The binder covers a surface where strands, a polar loop and a helix near the end of the chain come together. This surface belongs to the target, a cyanophage baseplate Pam3 plug gp18 domain-containing protein from Clostridium, possibly shown here as a single domain. The binder is a 64-residue miniprotein. All structures and binding effects below are model predictions, not experimental findings.

Target sequence: MGIIPIYADEIPYSFEIELSKKIYTLEFNYNYIFDFFTVTLKLNKEVLVEDEKLVLNQQLFKELSKDIEGFEDEKFPEEILISVSSNGDDTRIGMDNFGDTVQLYYVTKEDLKEVLKNV

Starting binder: MIKFDFDFDPTDPEDIEKLLEIMKERGASEKKIEKAEYMAEILEKTNDIKKRILAIAFFNIILN

Structure prediction before any mutation:
């Protein structure tokens, strides 16, 4: 697992990232009225998810990564993308903590291997 | 496999208690319940960020 670096005061911006051997674009936006961030996921110029709200402790792209029958959609990353408080004191994601005490993590299938054993 | 009609937060002890109750009511295996209890204990007692991330990810996965 690792950190996807976030520079909250520079949002909106986008960058390319390799996940599960594919090159995705993550595009970030900020709602200054309600102090929350959104993320758009793109693959080969195709928008897979538009403006999903980043919520602390919630996996990104969860409901859209599966087809109607619950099978994994191969277009989506295999890694779990999730924002977590590094000190455990944060209760939400906002401009004052995103990229600081709240970090965006990627978690690989290998990281999850033992945790999901016998589940 | 377990879907809530509210936003589940695995770091909220009340949400964990509701999840464990539902798992028992729906006949989840003893091994699955024990693992969920272990992961909840990690979130309550440890400051190891890697262990906490894995526990949070676990709860996100089992709620689908």
């Amino acid at each position: 697992m690792g950190i996807i670096p976030i520079y909250a005061d520079e949002i909106p911006y986008s960058f390319e990232i390799e996940l599960s051997k594919k090159i995705y674009t993550l595009e970030f936006n900020y709602n200054y009225i309600f102090d929350f961030f959104t993320v758009t996921l793109k693959l080969n110029k195709e928008v897979l998810v538009e403006d999903e709200k980043l919520v602390l402790n919630q996996q990104l792209f969860k409901e859209l990564s599966k087809d109607i029958e619950g099978f994994e959609d191969e277009k989506f990353p295999e890694e779990i993308l999730i924002s977590v408080s590094s000190n455990g004191d944060d209760t939400r994601i906002g401009m004052d903590n995103f990229g600081d005490t709240v970090q965006l993590y990627y978690v690989t299938k290998e990281d999850l291997k033992e945790v999901l054993k016998n589940v | 496999m377990i879907k809530f009609d509210f936003d589940f937060d695995p770091t909220d002890p009340e949400d964990i208690e509701k999840l464990l109750e539902i798992m028992k009511e729906r006949g989840a295996s003893e091994k699955k319940i024990e693992k969920a209890e272990y992961m909840a204990e990690i979130l309550e007692k440890t400051n190891d960020i890697k262990k906490r991330i894995l526990a949070i990810a676990f709860f996100n996965i089992i709620l689908n």

Each step makes substitutions in the working design, the best binder so far, and is compared with it.

## Step 1: positions 39 and 52

Q: What's the verdict on methionine 39 to arginine with arginine 52 to methionine?

A: Unfavourable, with much weaker predicted binding. Met39, in the binder's second helix, rests against target Val115, while Arg52 in the third only grazes target Gly88. The variant cannot be placed reliably, so its contacts are unknown. A charge beside the greasy valine may be costly, though either substitution could be responsible.

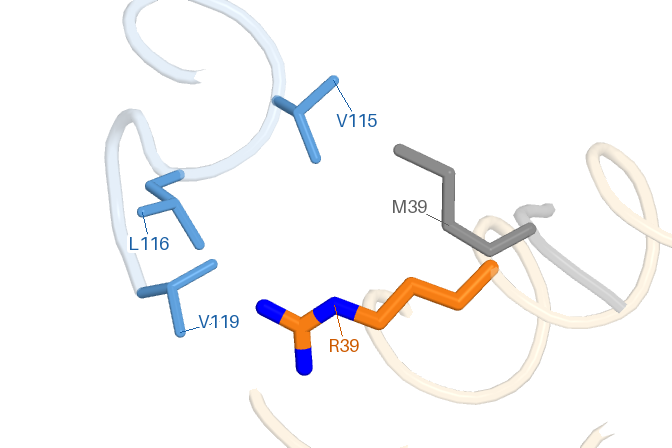
Methionine 39 to arginine, overlaid on the earlier design's pose near target Val115, Leu116 and Val119, with the old side chain gray, the new one orange and target residues blue. Only one of the repeated predictions is pictured each time, with dashes for its possible hydrogen bonds; some don't hold up in repeat predictions, and the text doesn't count them.

## Step 2: positions 50 and 56

Q: Would lysine 50 to glutamate with isoleucine 56 to tyrosine change how the binder holds the target?

A: Yes, it is predicted to bind more strongly, and both substitutions enter the working design. In the third helix, Glu50 touches target Met1 as lysine did. Tyr56 keeps isoleucine's contacts with target Asn57 and Val84, gives up Ile82, and hydrogen bonds to Asn57, while binder Asp9 loses its bond to that residue. A ring with a hydroxyl plausibly suits this boundary between greasy and polar surface, although Glu50 may share the credit.

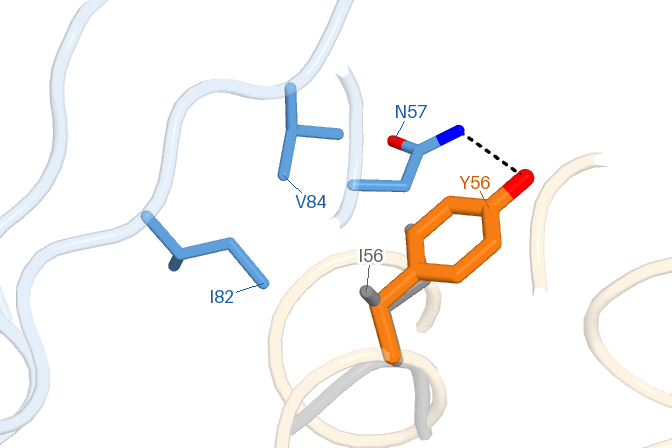
Isoleucine 56 to tyrosine, with target Asn57, Ile82 and Val84.

## Step 3: positions 32 and 60

Q: Do lysine 32 to valine and asparagine 60 to histidine make this a better binder?

A: No, a far worse one in the prediction. Val32 retains contact with target Val119. Asn60, late in the third helix, hydrogen bonds to the backbone of target Asn57 and Gln59. Histidine keeps only the Asn57 bond, and binder Thr11 loses its own bond to Asn57. The ring probably fits this loop less well than the small amide.

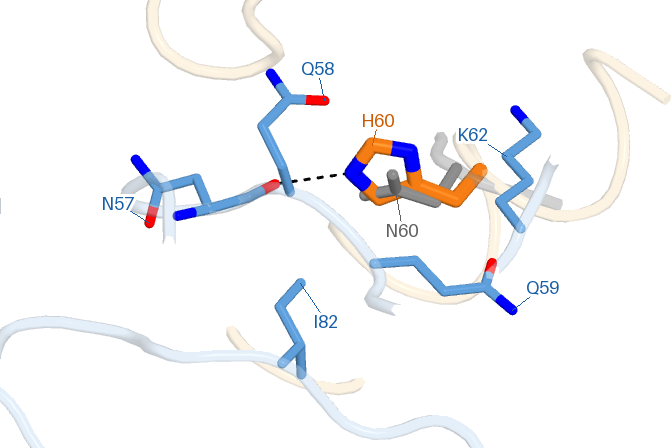
Asparagine 60 to histidine, with target Asn57, Gln58, Gln59 and Lys62.

## Step 4: positions 60 and 62

Q: Is the binder improved by asparagine 60 to glutamine with isoleucine 62 to phenylalanine?

A: It appears not; predicted binding worsens sharply. Gln60 still touches target Gln59 but makes none of asparagine's hydrogen bonds, and binder Pro10 and Thr11 lose contacts with target Asn57. Phe62 finds no lasting partner, where isoleucine brushed target Val119. Glutamine is also an amide, so its extra length may be the problem.

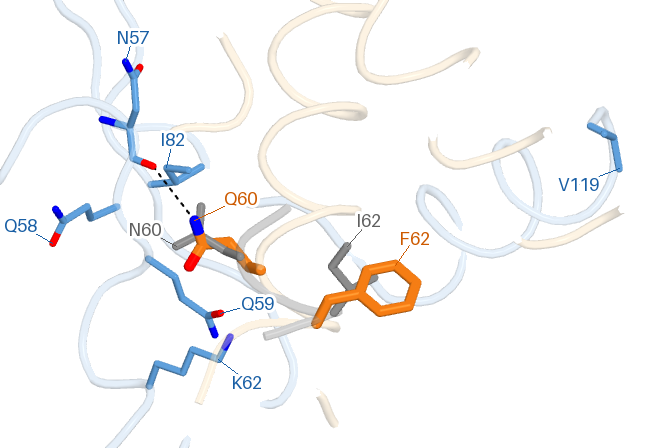
Asparagine 60 to glutamine and isoleucine 62 to phenylalanine, with target Asn57, Gln59 and Val119.

## Step 5: positions 10 and 58

Q: Is binding preserved with proline 10 to lysine and phenylalanine 58 to methionine?

A: No, it is predicted to fall steeply. Pro10, in a binder loop, leans on target Asn57, and Phe58 in the third helix lies against target Val115. No dependable complex emerges. Both substitutions trade a rigid ring for a flexible chain, which could loosen either contact.

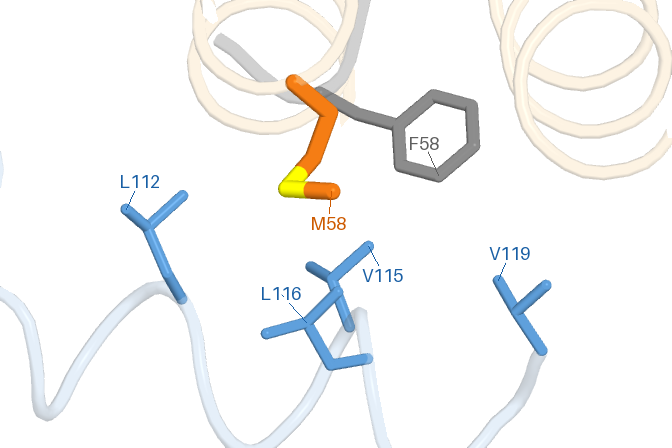
Phenylalanine 58 to methionine, with target Leu112, Val115, Leu116 and Val119.

## Step 6: positions 61 and 62

Q: Do isoleucine 61 to glutamine and isoleucine 62 to alanine reduce binding?

A: No, predicted binding holds about level, and the working design stays as it is. Ile61 nestles among target Ile80, Leu112 and Leu116. Glutamine keeps Ile80 and hydrogen bonds to target Gln59 and Lys109, while binder Lys35 and Tyr38 pick up Leu116. Ala62 makes no lasting contact. The new interactions may offset the lost hydrophobic ones.

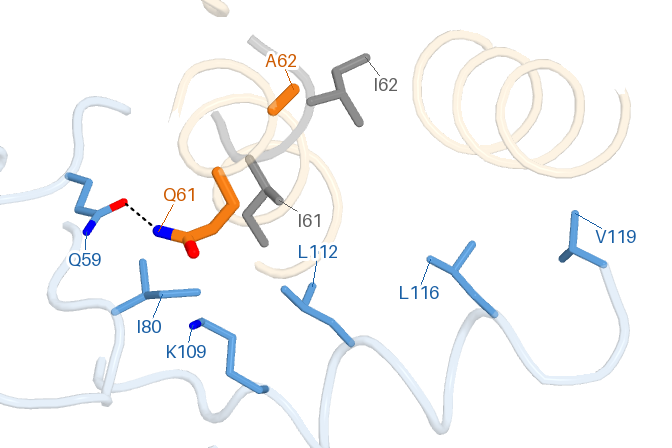
Isoleucine 61 to glutamine and isoleucine 62 to alanine, with target Gln59, Ile80, Lys109, Leu112 and Leu116.

## Step 7: positions 61 and 64

Q: What's the verdict on isoleucine 61 to tyrosine with asparagine 64 to threonine?

A: Unfavourable, with weaker predicted binding. Tyr61 keeps target Ile80 and Leu112, leaves Leu116, and hydrogen bonds to Lys66, Glu72 and Lys109. At the binder's tip, Thr64 loses asparagine's contact with target Lys62. The contacts do not readily explain the decline, but extra hydrogen bonds evidently guarantee no gain.

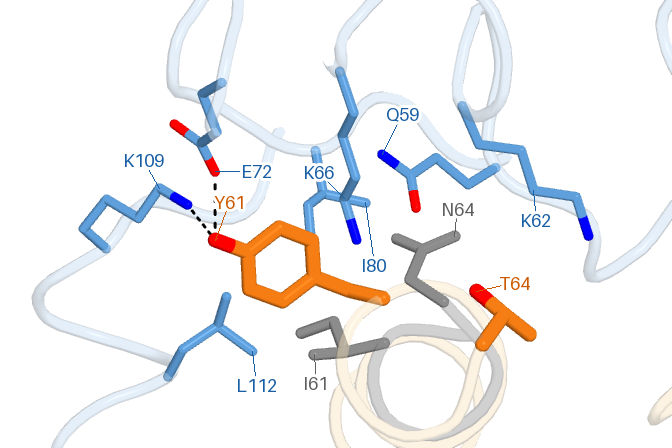
Isoleucine 61 to tyrosine and asparagine 64 to threonine, with target Lys62, Lys66, Glu72, Ile80 and Lys109.

## Step 8: positions 22 and 63

Q: Would isoleucine 22 to alanine with leucine 63 to tryptophan leave the binder binding any differently?

A: Yes, more strongly according to the model, and both are carried forward. Position 22, in the first helix, has no lasting target contact before or after. Leu63 in the tail has none either, but Trp63 hydrogen bonds through its backbone to target Lys62, and binder Pro10 gains target Gln58. That bond needs no indole ring, so any benefit from tryptophan may be indirect, and it cannot be separated from that of Ala22.

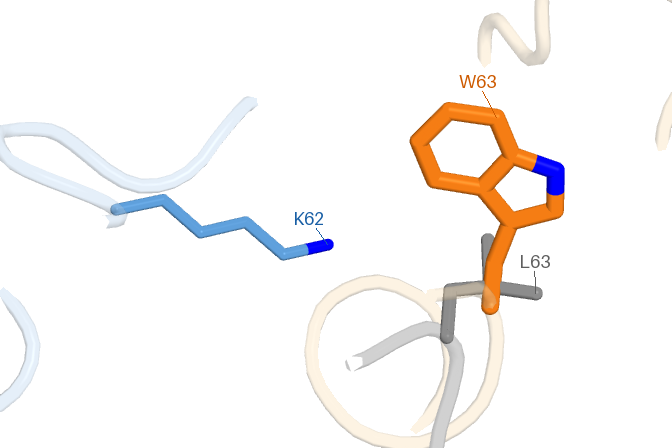
Leucine 63 to tryptophan, with target Lys62.

## Step 9: positions 1 and 60

Q: Do methionine 1 to phenylalanine and asparagine 60 to glycine make this a better binder?

A: No, a worse one by prediction. The binder's Met1 only skims target Asp67, and phenylalanine loses even that. Gly60 keeps the main-chain bond to target Lys62 but has no side chain to engage Asn57, Gln58 or Gln59, which seems the likelier cost.

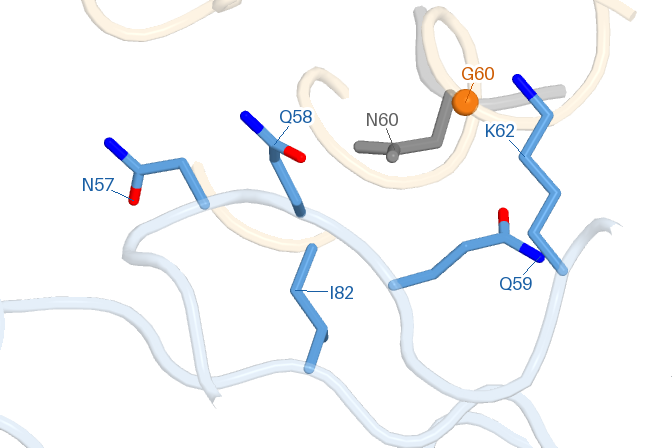
Asparagine 60 to glycine, with target Asn57, Gln58, Gln59 and Lys62.

## Step 10: positions 7 and 54

Q: Is the binder improved by aspartate 7 to proline with leucine 54 to alanine?

A: It appears not; computed binding is much weaker. Leu54 in the third helix spans target Met1, Asp111 and Val115, whereas alanine reaches only Val115 and probably leaves a gap. Position 7 makes no lasting target contact either way, but proline could reshape its loop, where binder Pro10 and Thr11 both lose contacts.

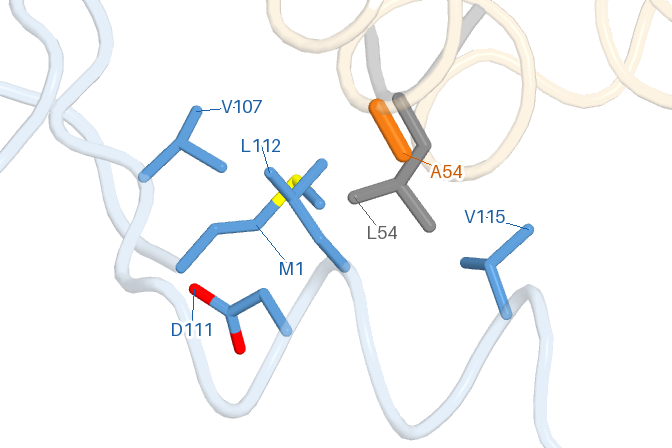
Leucine 54 to alanine, with target Met1, Asp111 and Val115.

## Step 11: positions 35 and 50

Q: Is binding preserved with lysine 35 to arginine and glutamate 50 to leucine?

A: No, it is greatly reduced in the model, which finds no trustworthy placement. Lys35 in the second helix hydrogen bonds to the backbone of target Glu114, Val115 and Lys117, at a helix end where free carbonyls welcome a positive group. Arginine keeps the charge but may have the wrong shape. Replacing Glu50, which touches target Met1, could also be responsible.

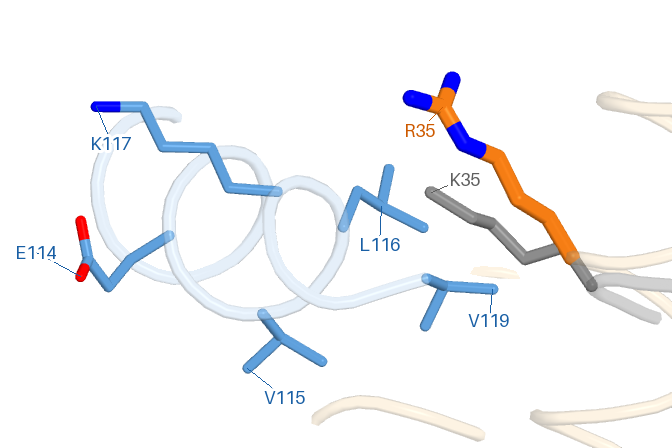
Lysine 35 to arginine, with target Glu114, Val115 and Lys117.

## Step 12: positions 9 and 35

Q: Do aspartate 9 to glycine and lysine 35 to glutamate reduce binding?

A: Yes, predicted binding drops. Glu35 touches target Leu116 but loses lysine's backbone bonds, as expected of a carboxylate that cannot donate to carbonyls. Position 9 is marginal to the interface before and after, yet its binder neighbours Pro10 and Thr11 shed contacts, so a looser loop may contribute.

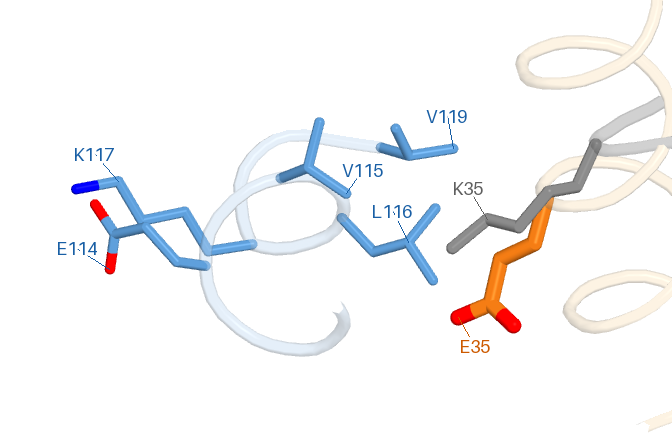
Lysine 35 to glutamate, with target Glu114, Val115, Leu116 and Lys117.

## Step 13: positions 11 and 63

Q: What's the verdict on threonine 11 to isoleucine with tryptophan 63 to serine?

A: Unfavourable, with far weaker predicted binding. Thr11 hydrogen bonds to target Asn57 and the backbone of target Leu56. Isoleucine, lacking a hydroxyl, hardly meets either. Ser63 still bonds to target Lys62, which points suspicion toward position 11.

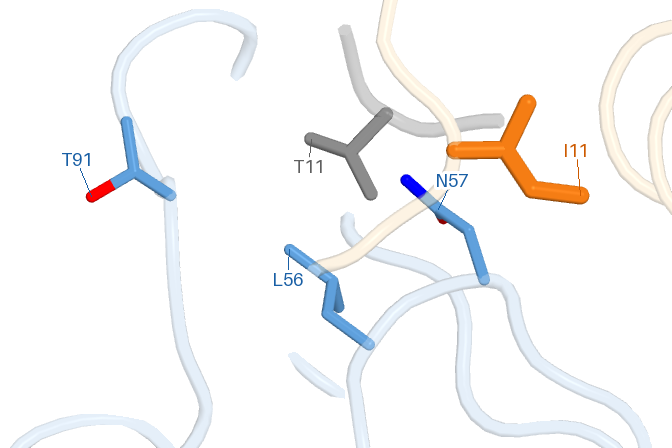
Threonine 11 to isoleucine, with target Leu56, Asn57 and Thr91.

## Step 14: positions 11 and 46

Q: Would threonine 11 to isoleucine with threonine 46 to serine change binding?

A: Yes, it is predicted to be much weaker. Ile11 again forfeits threonine's hydrogen bonds and only brushes target Asn57. Loop position 46 has no lasting target contact with either side chain. A repeated loss beside this mild partner strengthens the case for Thr11.

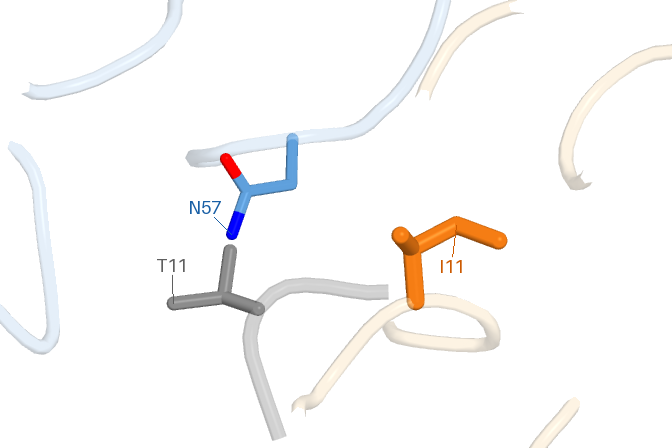
Threonine 11 to isoleucine near target Asn57, with the old binder overlaid on the new pose.

## Step 15: positions 11 and 58

Q: Do threonine 11 to serine and phenylalanine 58 to lysine make this a better binder?

A: No, the prediction is far worse, with no reliable bound structure. Serine retains the hydroxyl that position 11 offers the target's loop. Lysine, however, puts a charge where Phe58 covers target Val115 and Val119. That seems the harsher substitution, though serine is not cleared.

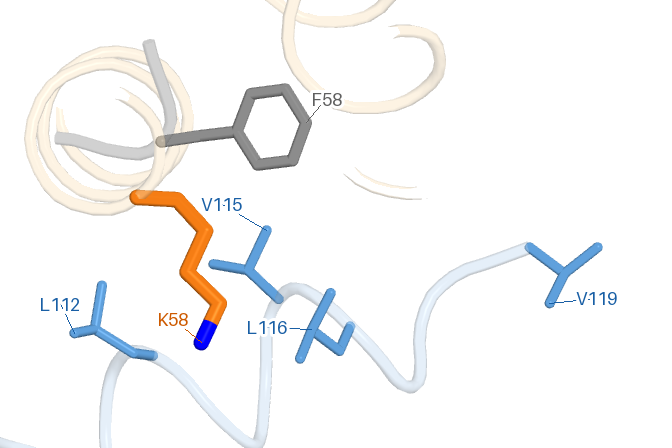
Phenylalanine 58 to lysine, with target Leu112, Val115, Leu116 and Val119.

## Step 16: positions 35 and 60

Q: Is the binder improved by lysine 35 to tyrosine with asparagine 60 to phenylalanine?

A: It appears not; modelled binding worsens greatly. Tyr35 lies against target Asn118 without lysine's bonds to the helix end. Phe60 touches target Asn57, Gln58 and Gln59 but bonds to none. Aromatic contact seems a poor replacement for these hydrogen bonds, though the two effects cannot be separated.

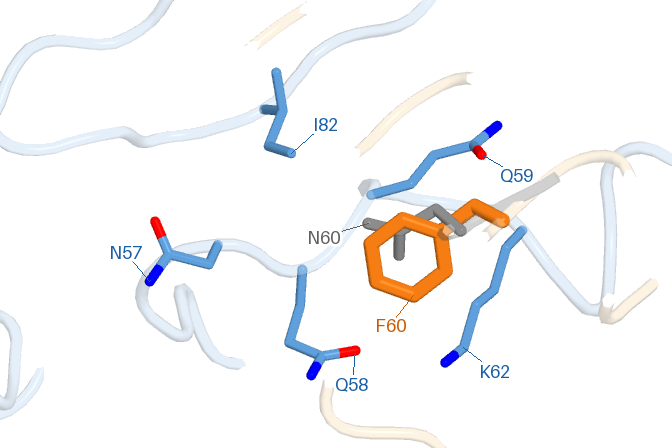
Asparagine 60 to phenylalanine, with target Asn57, Gln58, Gln59 and Lys62.

## Step 17: positions 53 and 58

Q: Is binding preserved with isoleucine 53 to methionine and phenylalanine 58 to histidine?

A: No, predicted binding falls heavily and the binder's placement becomes uncertain. Ile53 in the third helix fits against target Met1, Val84 and Tyr105, and flexible methionine may fit less snugly. Histidine offers a smaller, more polar ring than Phe58 to target Val115 and Val119. Either could weaken the hydrophobic centre.

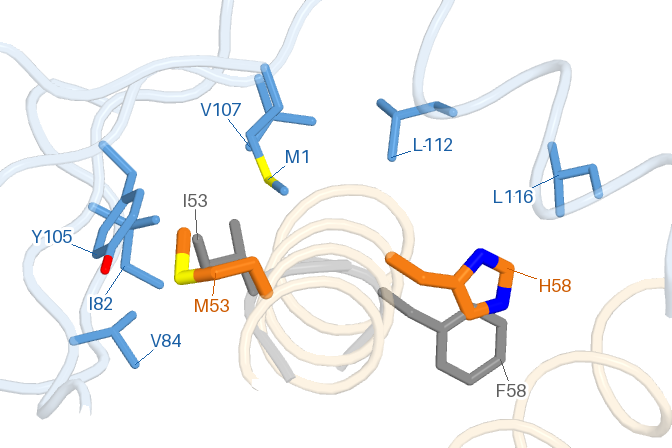
Isoleucine 53 to methionine and phenylalanine 58 to histidine, with target Met1, Val84, Tyr105, Leu112 and Leu116.

## Step 18: positions 32 and 60

Q: Do lysine 32 to valine and asparagine 60 to tryptophan reduce binding?

A: Yes, the predicted reduction is large. Val32 scarcely reaches target Val119. Trp60 keeps the bond to target Asn57 but loses those to Gln59 and Lys62, and binder Pro10 comes away from the target's loop. Bulk at 60 may crowd this region, although Val32 also accompanies the loss in step 3.

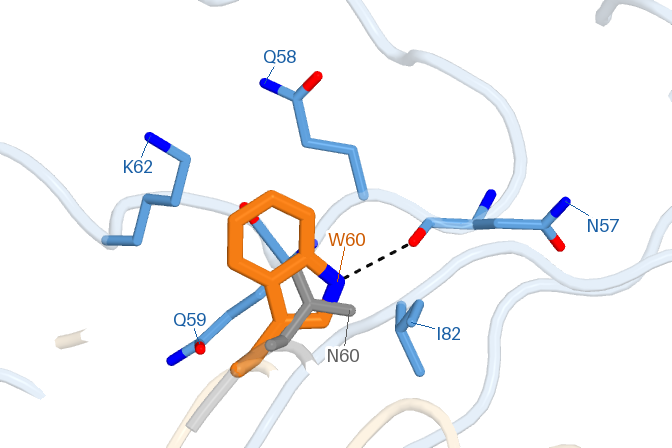
Asparagine 60 to tryptophan, with target Asn57, Gln58, Gln59 and Lys62.

## Step 19: positions 1 and 56

Q: What's the verdict on methionine 1 to glycine with tyrosine 56 to isoleucine?

A: Unfavourable, with weaker predicted binding. Gly1 loses only a faint contact with target Asp67. Ile56 regains target Ile82 but gives up tyrosine's hydrogen bond to Asn57, which binder Asp9 engages again. This mirrors step 2 and supports tyrosine, without fully isolating it.

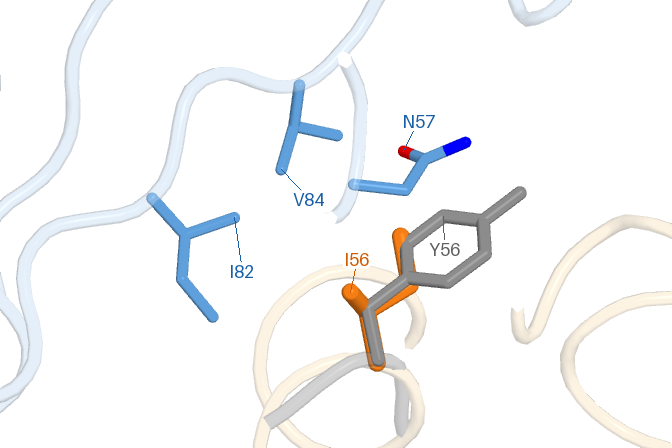
Tyrosine 56 to isoleucine, with target Asn57, Ile82 and Val84.

## The resulting design

The best design comes from step 8. It differs from the start by Ala22, Glu50, Tyr56 and Trp63, is predicted to bind better, and has a confidently modelled interface.

Final binder: MIKFDFDFDPTDPEDIEKLLEAMKERGASEKKIEKAEYMAEILEKTNDIEKRILAYAFFNIIWN

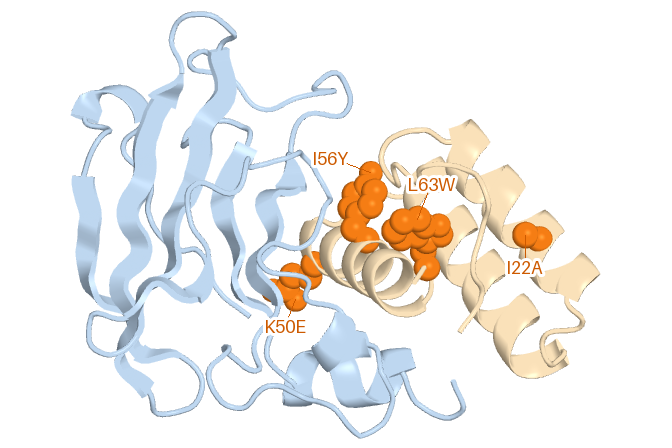
The whole final complex, with the target pale blue, the binder pale orange and side chains that differ from the start as orange spheres.

## What the target wants

Because the substitutions come in pairs, preferences at single positions are inferences. The predictions favour a hydrophobic centre, with binder Ile53 against the target's strands and Met39, Leu54 and Phe58 against target Val115. Variants that shrink these side chains or make them more polar or flexible fare badly. Position 61 appears more forgiving, accepting glutamine alongside Ala62.

Around that centre, the predictions favour well-fitted hydrogen bonds. The target's loop from Leu56 to Lys62 suits binder threonine at 11, tyrosine at 56 and, most consistently, asparagine at 60. The end of the target's last helix suits lysine at 35. Glu50, Ala22 and Trp63 are worth retaining, though their individual contributions are unknown. The main things to avoid are a greasy side chain at 11, a longer, bulkier or absent one at 60, and replacement of Lys35 or Phe58, even by something chemically similar.